The target is the plasmid stabilization system protein ParE, from Pseudomonadota: MAAKRAGETILKSVRALGVNPRMGRLVEDLPEQYREWLIDFGDSGYVARYRIDGDTLTILAVRHLKEAGF

The starting design is a 92-residue minibinder: SAALEQLEAILSEVKDPESRKELARFIAFLEKNPDLDVRVLPMIKGGKYIFPIKITDKKTGRTVSFKISLEQFQNDAGAVREALEKAQALVQ

Computed backbone of the complex, before any changes:
């Protein structure tokens, strides 16, 4: 089911960000600390917005790509 | 929900029987209470994975928040039991 795989994909992506925090793209109109990472899931997916503050990476939002506003 | 999906993915990796039991109970409780809005937004701090969890009862607006690390999910059944108790208090 897509729902279970989405959760696994989100967790896997967070682990990847732990290894390479700067792999996400910069976000227009936000400071360099903010980034977005595309969590690929079939022909859609999620976007995780996160912020880097020294040794801390905080996931701020996870949004589905098919939602309005992307 | 993405929060339940994340918790289920964590559960699939938990090997300690007592920790697995408590997380399964937590997930089951959330599934039985769809009026509870659950948000899980992972955090990485000092190389450790931490899961801030916010649960809001949509009917009352009452909210509880707590943080559980990945290590706690895996090895600290007591922390997960306490989280479940906080969530249960929202509906009582």
């Amino acid at each position: 089911m897509a729902a279970k795989r989405a959760g696994e994909t989100i967790l896997k992506s967070v682990r990847a960000l732990g290894v390479n925090p700067r792999m996400g793209r910069l976000v227009e109109d936000l400071p360099e600390q903010y980034r977005e990472w595309l969590i690929d899931f079939g022909d859609s997916g999620y976007v995780a917005r996160y912020r880097i503050d020294g040794d801390t990476l905080t996931i701020l939002a996870v949004r589905h790509l098919k939602e309005a506003g992307f | 929900s993405a929060a339940l999906e994340q918790l289920e993915a964590i559960l699939s990796e938990v090997k300690d029987p007592e920790s697995r039991k408590e997380l399964a109970r937590f997930i089951a409780f959330l599934e039985k209470n769809p009026d509870l809005d659950v948000r899980v937004l992972p955090m990485i701090k000092g190389g450790k994975y931490i899961f801030p969890i916010k649960i809001t009862d949509k009917k009352t607006g009452r909210t509880v928040s707590f943080k559980i690390s990945l290590e706690q999910f895996q090895n600290d059944a007591g922390a997960v039991r306490e989280a479940l108790e906080k969530a249960q208090a929202l509906v009582q």

The site combines a target helix, including G7, E8, I10, L11, V14 and R15, with a target strand running from T56 to V62. The binder's first helix lies against the target helix. Its first strand pairs with the target strand through backbone hydrogen bonds, from binder P42 to target I59 and from binder I44 to target L57. From the binder's second strand, Y49 and F51 reach the target helix.

All structures and outcomes here are computed predictions, and none comes from an experiment. Each step edits the best design so far, called the reference.

## Step 1: A2L, E18A, L41I, L70E

Together, A2L, E18A, L41I and L70E score below the starting design and are dropped. Binder L41 originally rests on target I59 and L60, while the other edited residues make little or no contact. The variant cannot be placed reliably on the target, and no single edit can be blamed.

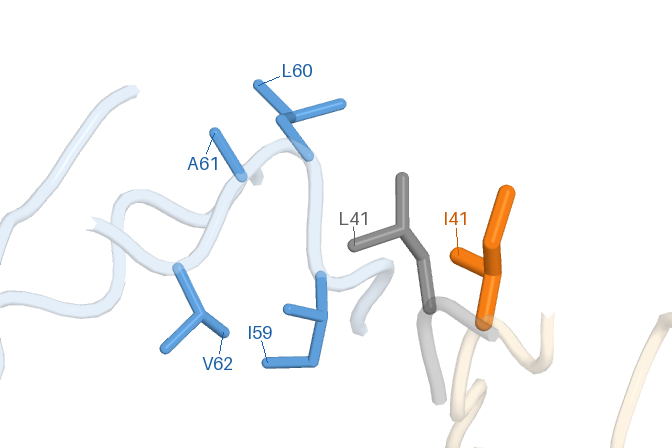
L41I beside target I59, L60, A61 and V62, with the old side chain gray, the new one orange and target residues blue. These views use one predicted model apiece and draw its polar contacts as dashes; the discussion ignores those that don't recur across predictions.

## Step 2: E8R, E13V

With E8R and E13V, computed binding is about unchanged, and the reference stays. Binder E13, in a loop, trades a salt bridge with target R15 for valine packing against target M23, while binder R8 finds no steady partner. The binder sits differently on the target, with no predicted advantage.

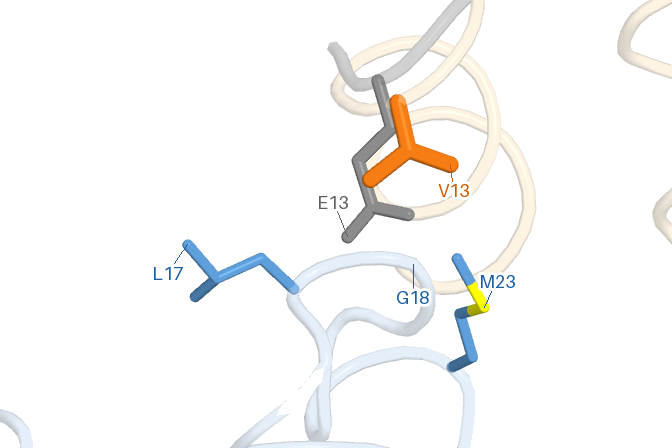
E13V near target L17, G18 and M23, with the old binder laid onto the new pose.

## Step 3: L41F, M43R

The pair L41F and M43R is disfavored by the calculation and discarded. In the reference, binder L41 covers target I59 and L60, and binder M43 covers target T56 and T58. Added bulk or charge may disturb this strand pairing, but there is no dependable model of the variant complex to check.

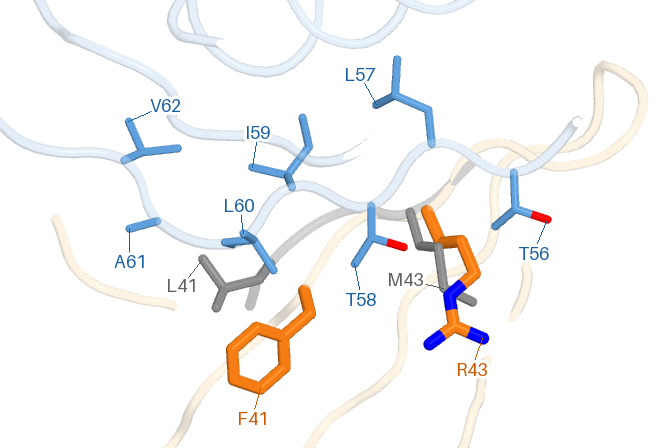
M43R and L41F along target residues T56 to V62.

## Step 4: I44V, L70R

I44V and L70R raise computed binding, and both enter the reference. The smaller binder V44 keeps the backbone hydrogen bond to target L57 but gives up packing against target V14 and L57. Binder R70, in the third helix, has no steady contact, where leucine grazed target R15.

Elsewhere, the binder's first helix gains contacts with target A6, Y46 and V62, while binder G46, Y49 and F51 lose some. The benefit may lie in this shift, but neither edit is isolated.

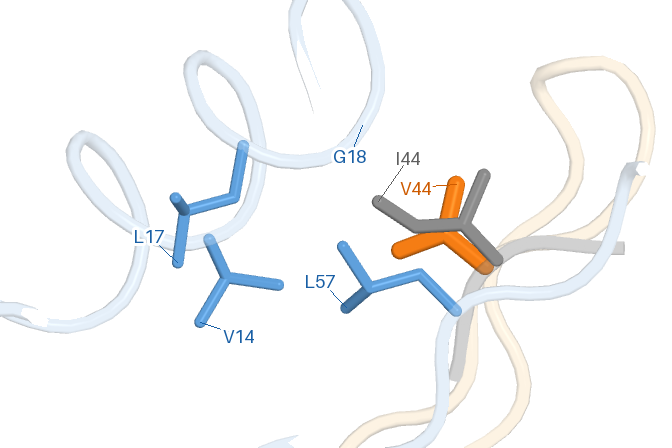
I44V near target V14, L17, G18 and L57.

## Step 5: P52A

P52A scores above the reference and is kept. Neither residue at this position in the binder's second strand holds a target contact. However, binder Y49 gains hydrogen bonds to the backbone of target L11 and R15, and binder M43 packs against target T56. Proline fits regular strands poorly, so its removal may let the sheet settle.

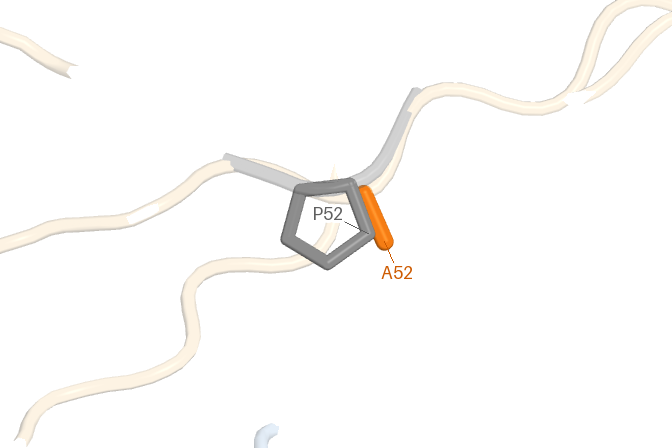
P52A, with no target residue close enough to be drawn.

## Step 6: E8R, K45H

Computed binding falls sharply with E8R and K45H, and neither is retained. Binder E8 had touched target A3, and binder K45 target D55; the variant's placement is uncertain. Since E8R was part of a neutral pair in step 2, losing the lysine's positive charge beside the aspartate is a plausible, unproven cause.

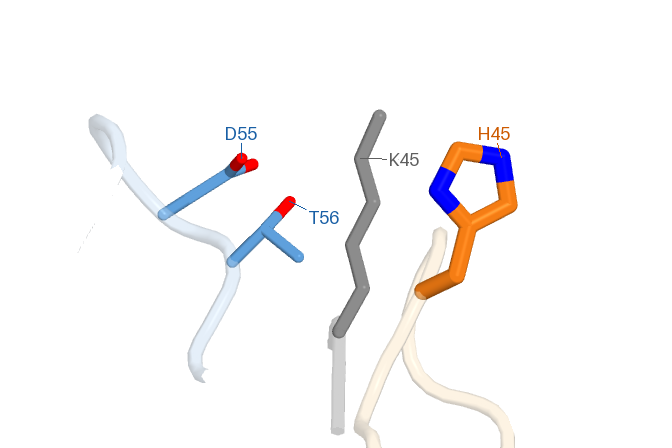
K45H near target D55 and T56, with the variant laid onto the earlier design's pose.

## Step 7: Q6W

Q6W is strongly disfavored by the calculation, so the reference stands. In the binder's first helix, tryptophan keeps glutamine's contacts with target I10 and L11 and also reaches target V62. Binder S12 gains a hydrogen bond to target E8, but binder A2 loses target Y46 and V62, and binder E5 loses target A6. The large ring may displace the start of the helix here.

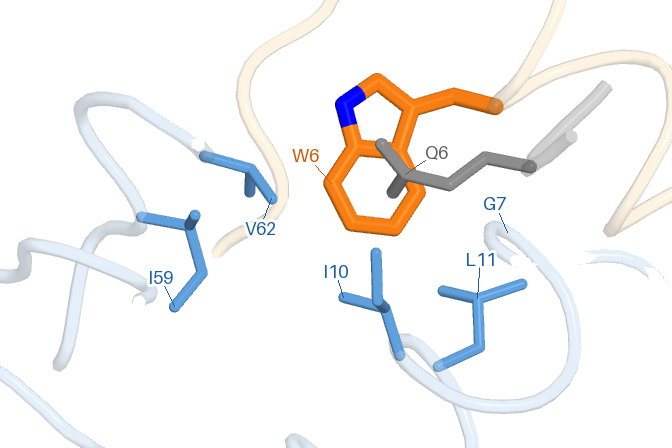
Q6W among target G7, I10, L11, I59 and V62.

## Step 8: Q6I, S12P, Y49P, T63S

The set Q6I, S12P, Y49P and T63S scores far below the reference and is dropped. Binder I6 retains target I10 but not L11, binder P12 loses target K4, and binder P49 cannot make tyrosine's hydrogen bonds to the target backbone. Binder position 63 stays out of contact. The prolines may also strain their helix and strand.

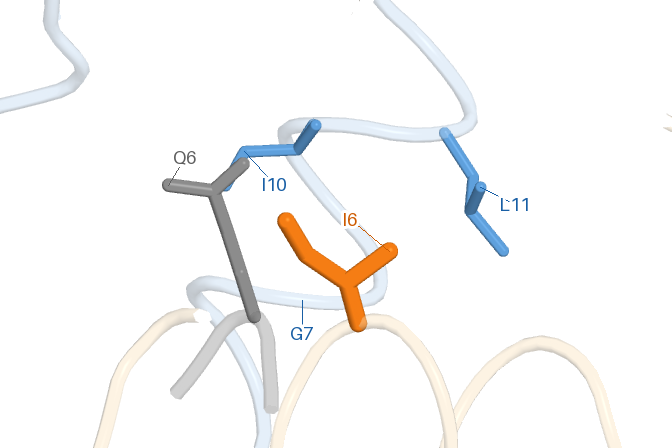
Q6I beside target G7, I10 and L11.

## Step 9: E5Y, P42M

E5Y with P42M sends computed binding far down, leaving the reference unchanged. Binder E5 had packed against target A3 and A6 and hydrogen-bonded to target Y46, while binder P42 lay against target V14 and I59. Either larger side chain could disrupt this fit, and no trustworthy arrangement emerges.

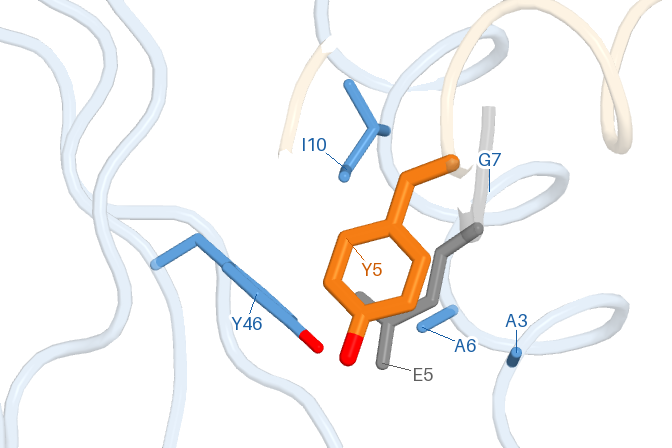
E5Y near target A3, A6, G7, I10 and Y46.

## Step 10: E13P, D16N, I68L

The calculation heavily disfavors E13P, D16N and I68L together, and they are set aside. The variant has no reliable placement. None of these binder residues, in a loop and the third strand, had a steady target partner, so contacts do not explain the result.

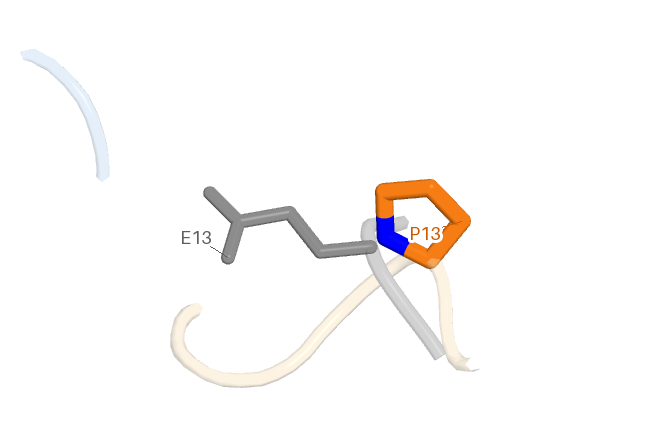
E13P, with no target residue near enough to be shown.

## Step 11: L41T

L41T scores far below the reference and is not adopted. Binder L41 had spanned target I59, L60 and A61, and with threonine the complex is no longer confidently predicted. This reference appears to depend on hydrophobic packing that the shorter, more polar side chain cannot supply.

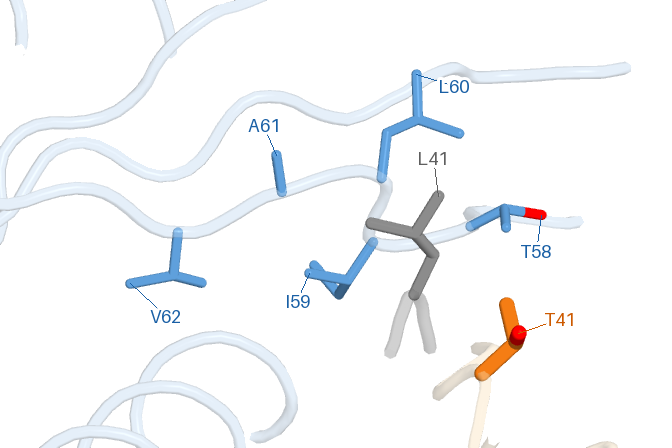
L41T beside target residues T58 to V62.

## Step 12: L4I, Q6W, I68L, R70E

With L4I, Q6W, I68L and R70E, computed binding goes up, and all are carried forward. Binder W6 extends beyond target I10 and L11 to G7, I59 and V62, bridging the target's helix and strand. Binder E70 forms a salt bridge with target R15, which arginine could not. Binder positions 4 and 68 remain out of contact.

Q6W alone was strongly disfavored, with the same losses at binder A2 and E5 seen here, and binder E70 belonged to the disfavored set in step 1. The gain therefore seems to depend on context, perhaps with the salt bridge steadying the ring's fit.

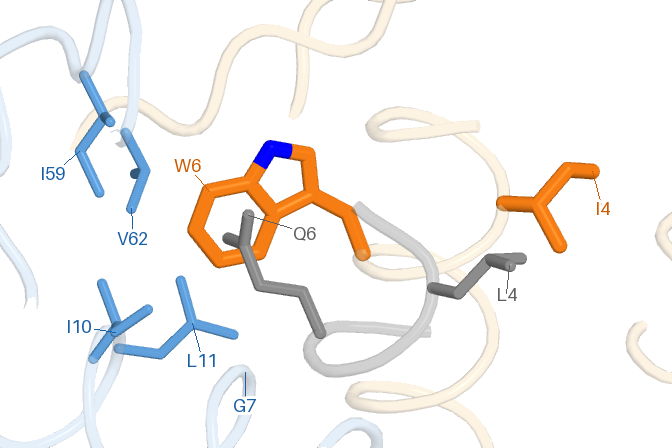
Q6W and L4I, with target G7, I10, L11, I59 and V62.

## Step 13: Y49T

Y49T is disfavored by the calculation, so tyrosine stays. Binder Y49 packs against target L11 and R15 and hydrogen-bonds to their backbone, whereas threonine only brushes target V14 and R15. Its hydroxyl probably cannot reach far enough. New contacts, including a salt bridge from binder E13 to target R15, do not compensate.

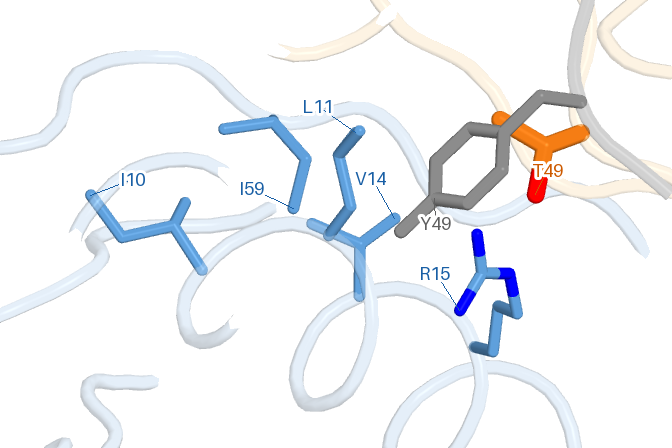
Y49T near target I10, L11, V14, R15 and I59.

## Step 14: A9G, Y49P, F73A

A9G, Y49P and F73A lower computed binding steeply and are discarded. The edits remove the methyl of binder A9 from beside target G7 and E8, and the ring of binder Y49 from target L11 and R15. Binder F73 has no steady target contact but may support the fold. The variant's position is unresolved, and the effects cannot be separated.

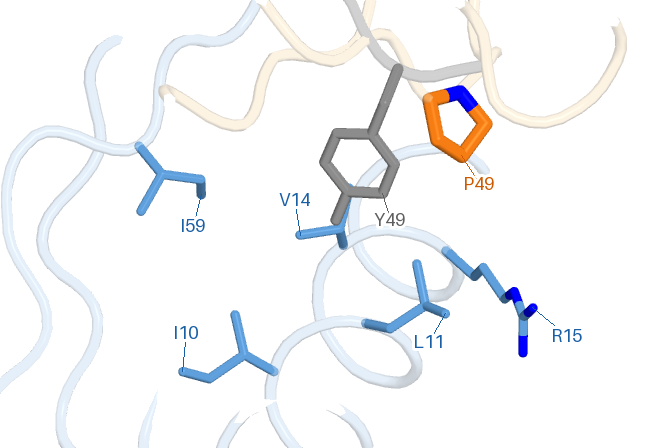
Y49P near target I10, L11, V14, R15 and I59.

## Step 15: E13P

E13P alone scores about level with the reference and is not taken up at this step. Binder E13 sits near the like charge of target E8, which proline only skims. Removing that possible repulsion brings no clear predicted benefit.

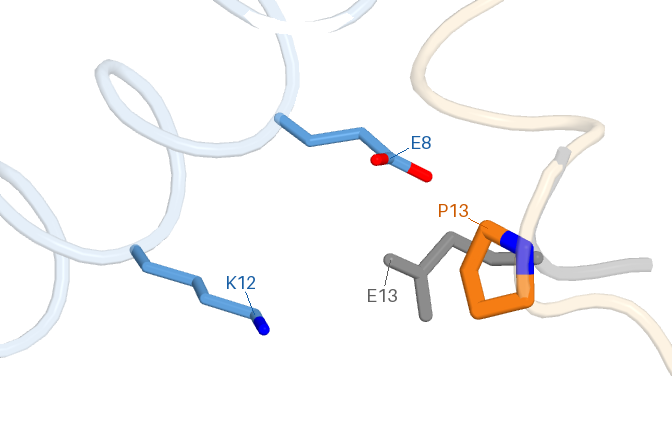
E13P beside target E8 and K12.

## Step 16: A2M, E13P, L41T

The combination of A2M, E13P and L41T is favored by the calculation and becomes the reference. Binder M2 lightly touches target I10 and V62, where alanine had no steady contact, and binder P13 removes the charge near target E8. Binder T41 only grazes target T58 and I59.

The leucine it replaces packed only against target T58 by this stage, which may explain why L41T is tolerated here but not in step 11. These faint contacts do not establish the source of the gain.

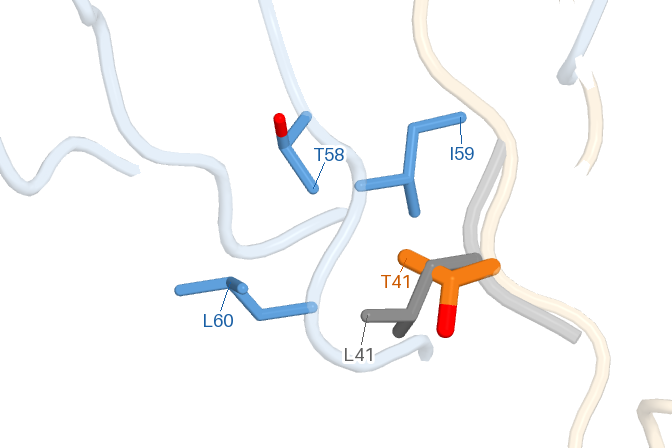
L41T beside target T58, I59 and L60.

## Step 17: P42Y, G46K

P42Y and G46K score far below the reference and are rejected. Binder P42 had nestled against target L11 and I59 while pairing with the I59 backbone, and binder G46 had lightly met target D55. Tyrosine may crowd the junction, or the loop may need glycine's flexibility; no reliable complex is available to distinguish these.

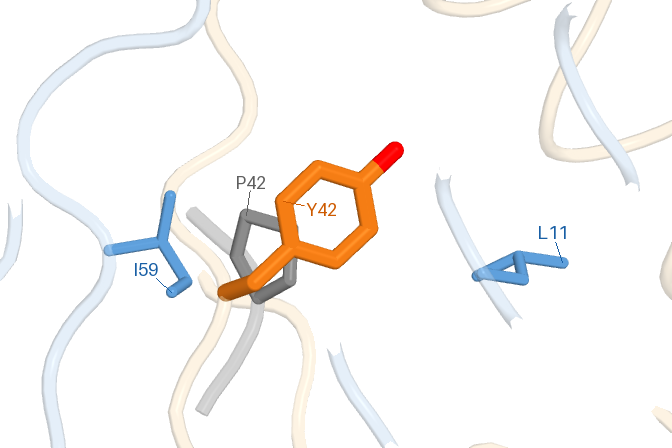
P42Y beside target L11 and I59.

## The final design

The best design comes from step 16 and scores far above the start, with a confidently predicted interface. It carries A2M, L4I, Q6W, E13P, L41T, I44V, P52A, I68L and L70E.

Final sequence: SMAIEWLEAILSPVKDPESRKELARFIAFLEKNPDLDVRVTPMVKGGKYIFAIKITDKKTGRTVSFKLSEEQFQNDAGAVREALEKAQALVQ

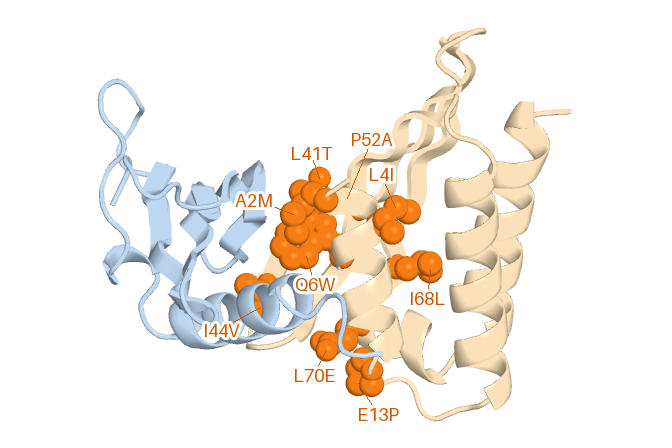
The final complex, with the target pale blue, the binder pale orange and side chains that differ from the start as orange spheres.

The predictions favor a binder that pairs with the target strand while covering the neighboring helix. Compact binder residues P42 and V44 hold the backbone bonds to target I59 and L57, with binder M43 over target T58. Binder aromatics W6, Y49 and F51 surround target L11. Tyrosine's reach and hydroxyl appear important, whereas tryptophan is favored only alongside other edits. Small binder residues A9 and S12 meet target E8, and complementary charges join binder K45 to target D55 and binder E70 to target R15.

The predictions argue against threonine at binder position 49 and proline at 52. Less certainly, because these edits came in groups, they also disfavor proline at 49, bulky residues at 42 and loss of the positive charge at 45. Binder position 41 appears to need leucine while it packs broadly along the target strand, and to accept threonine once other contacts carry the interface.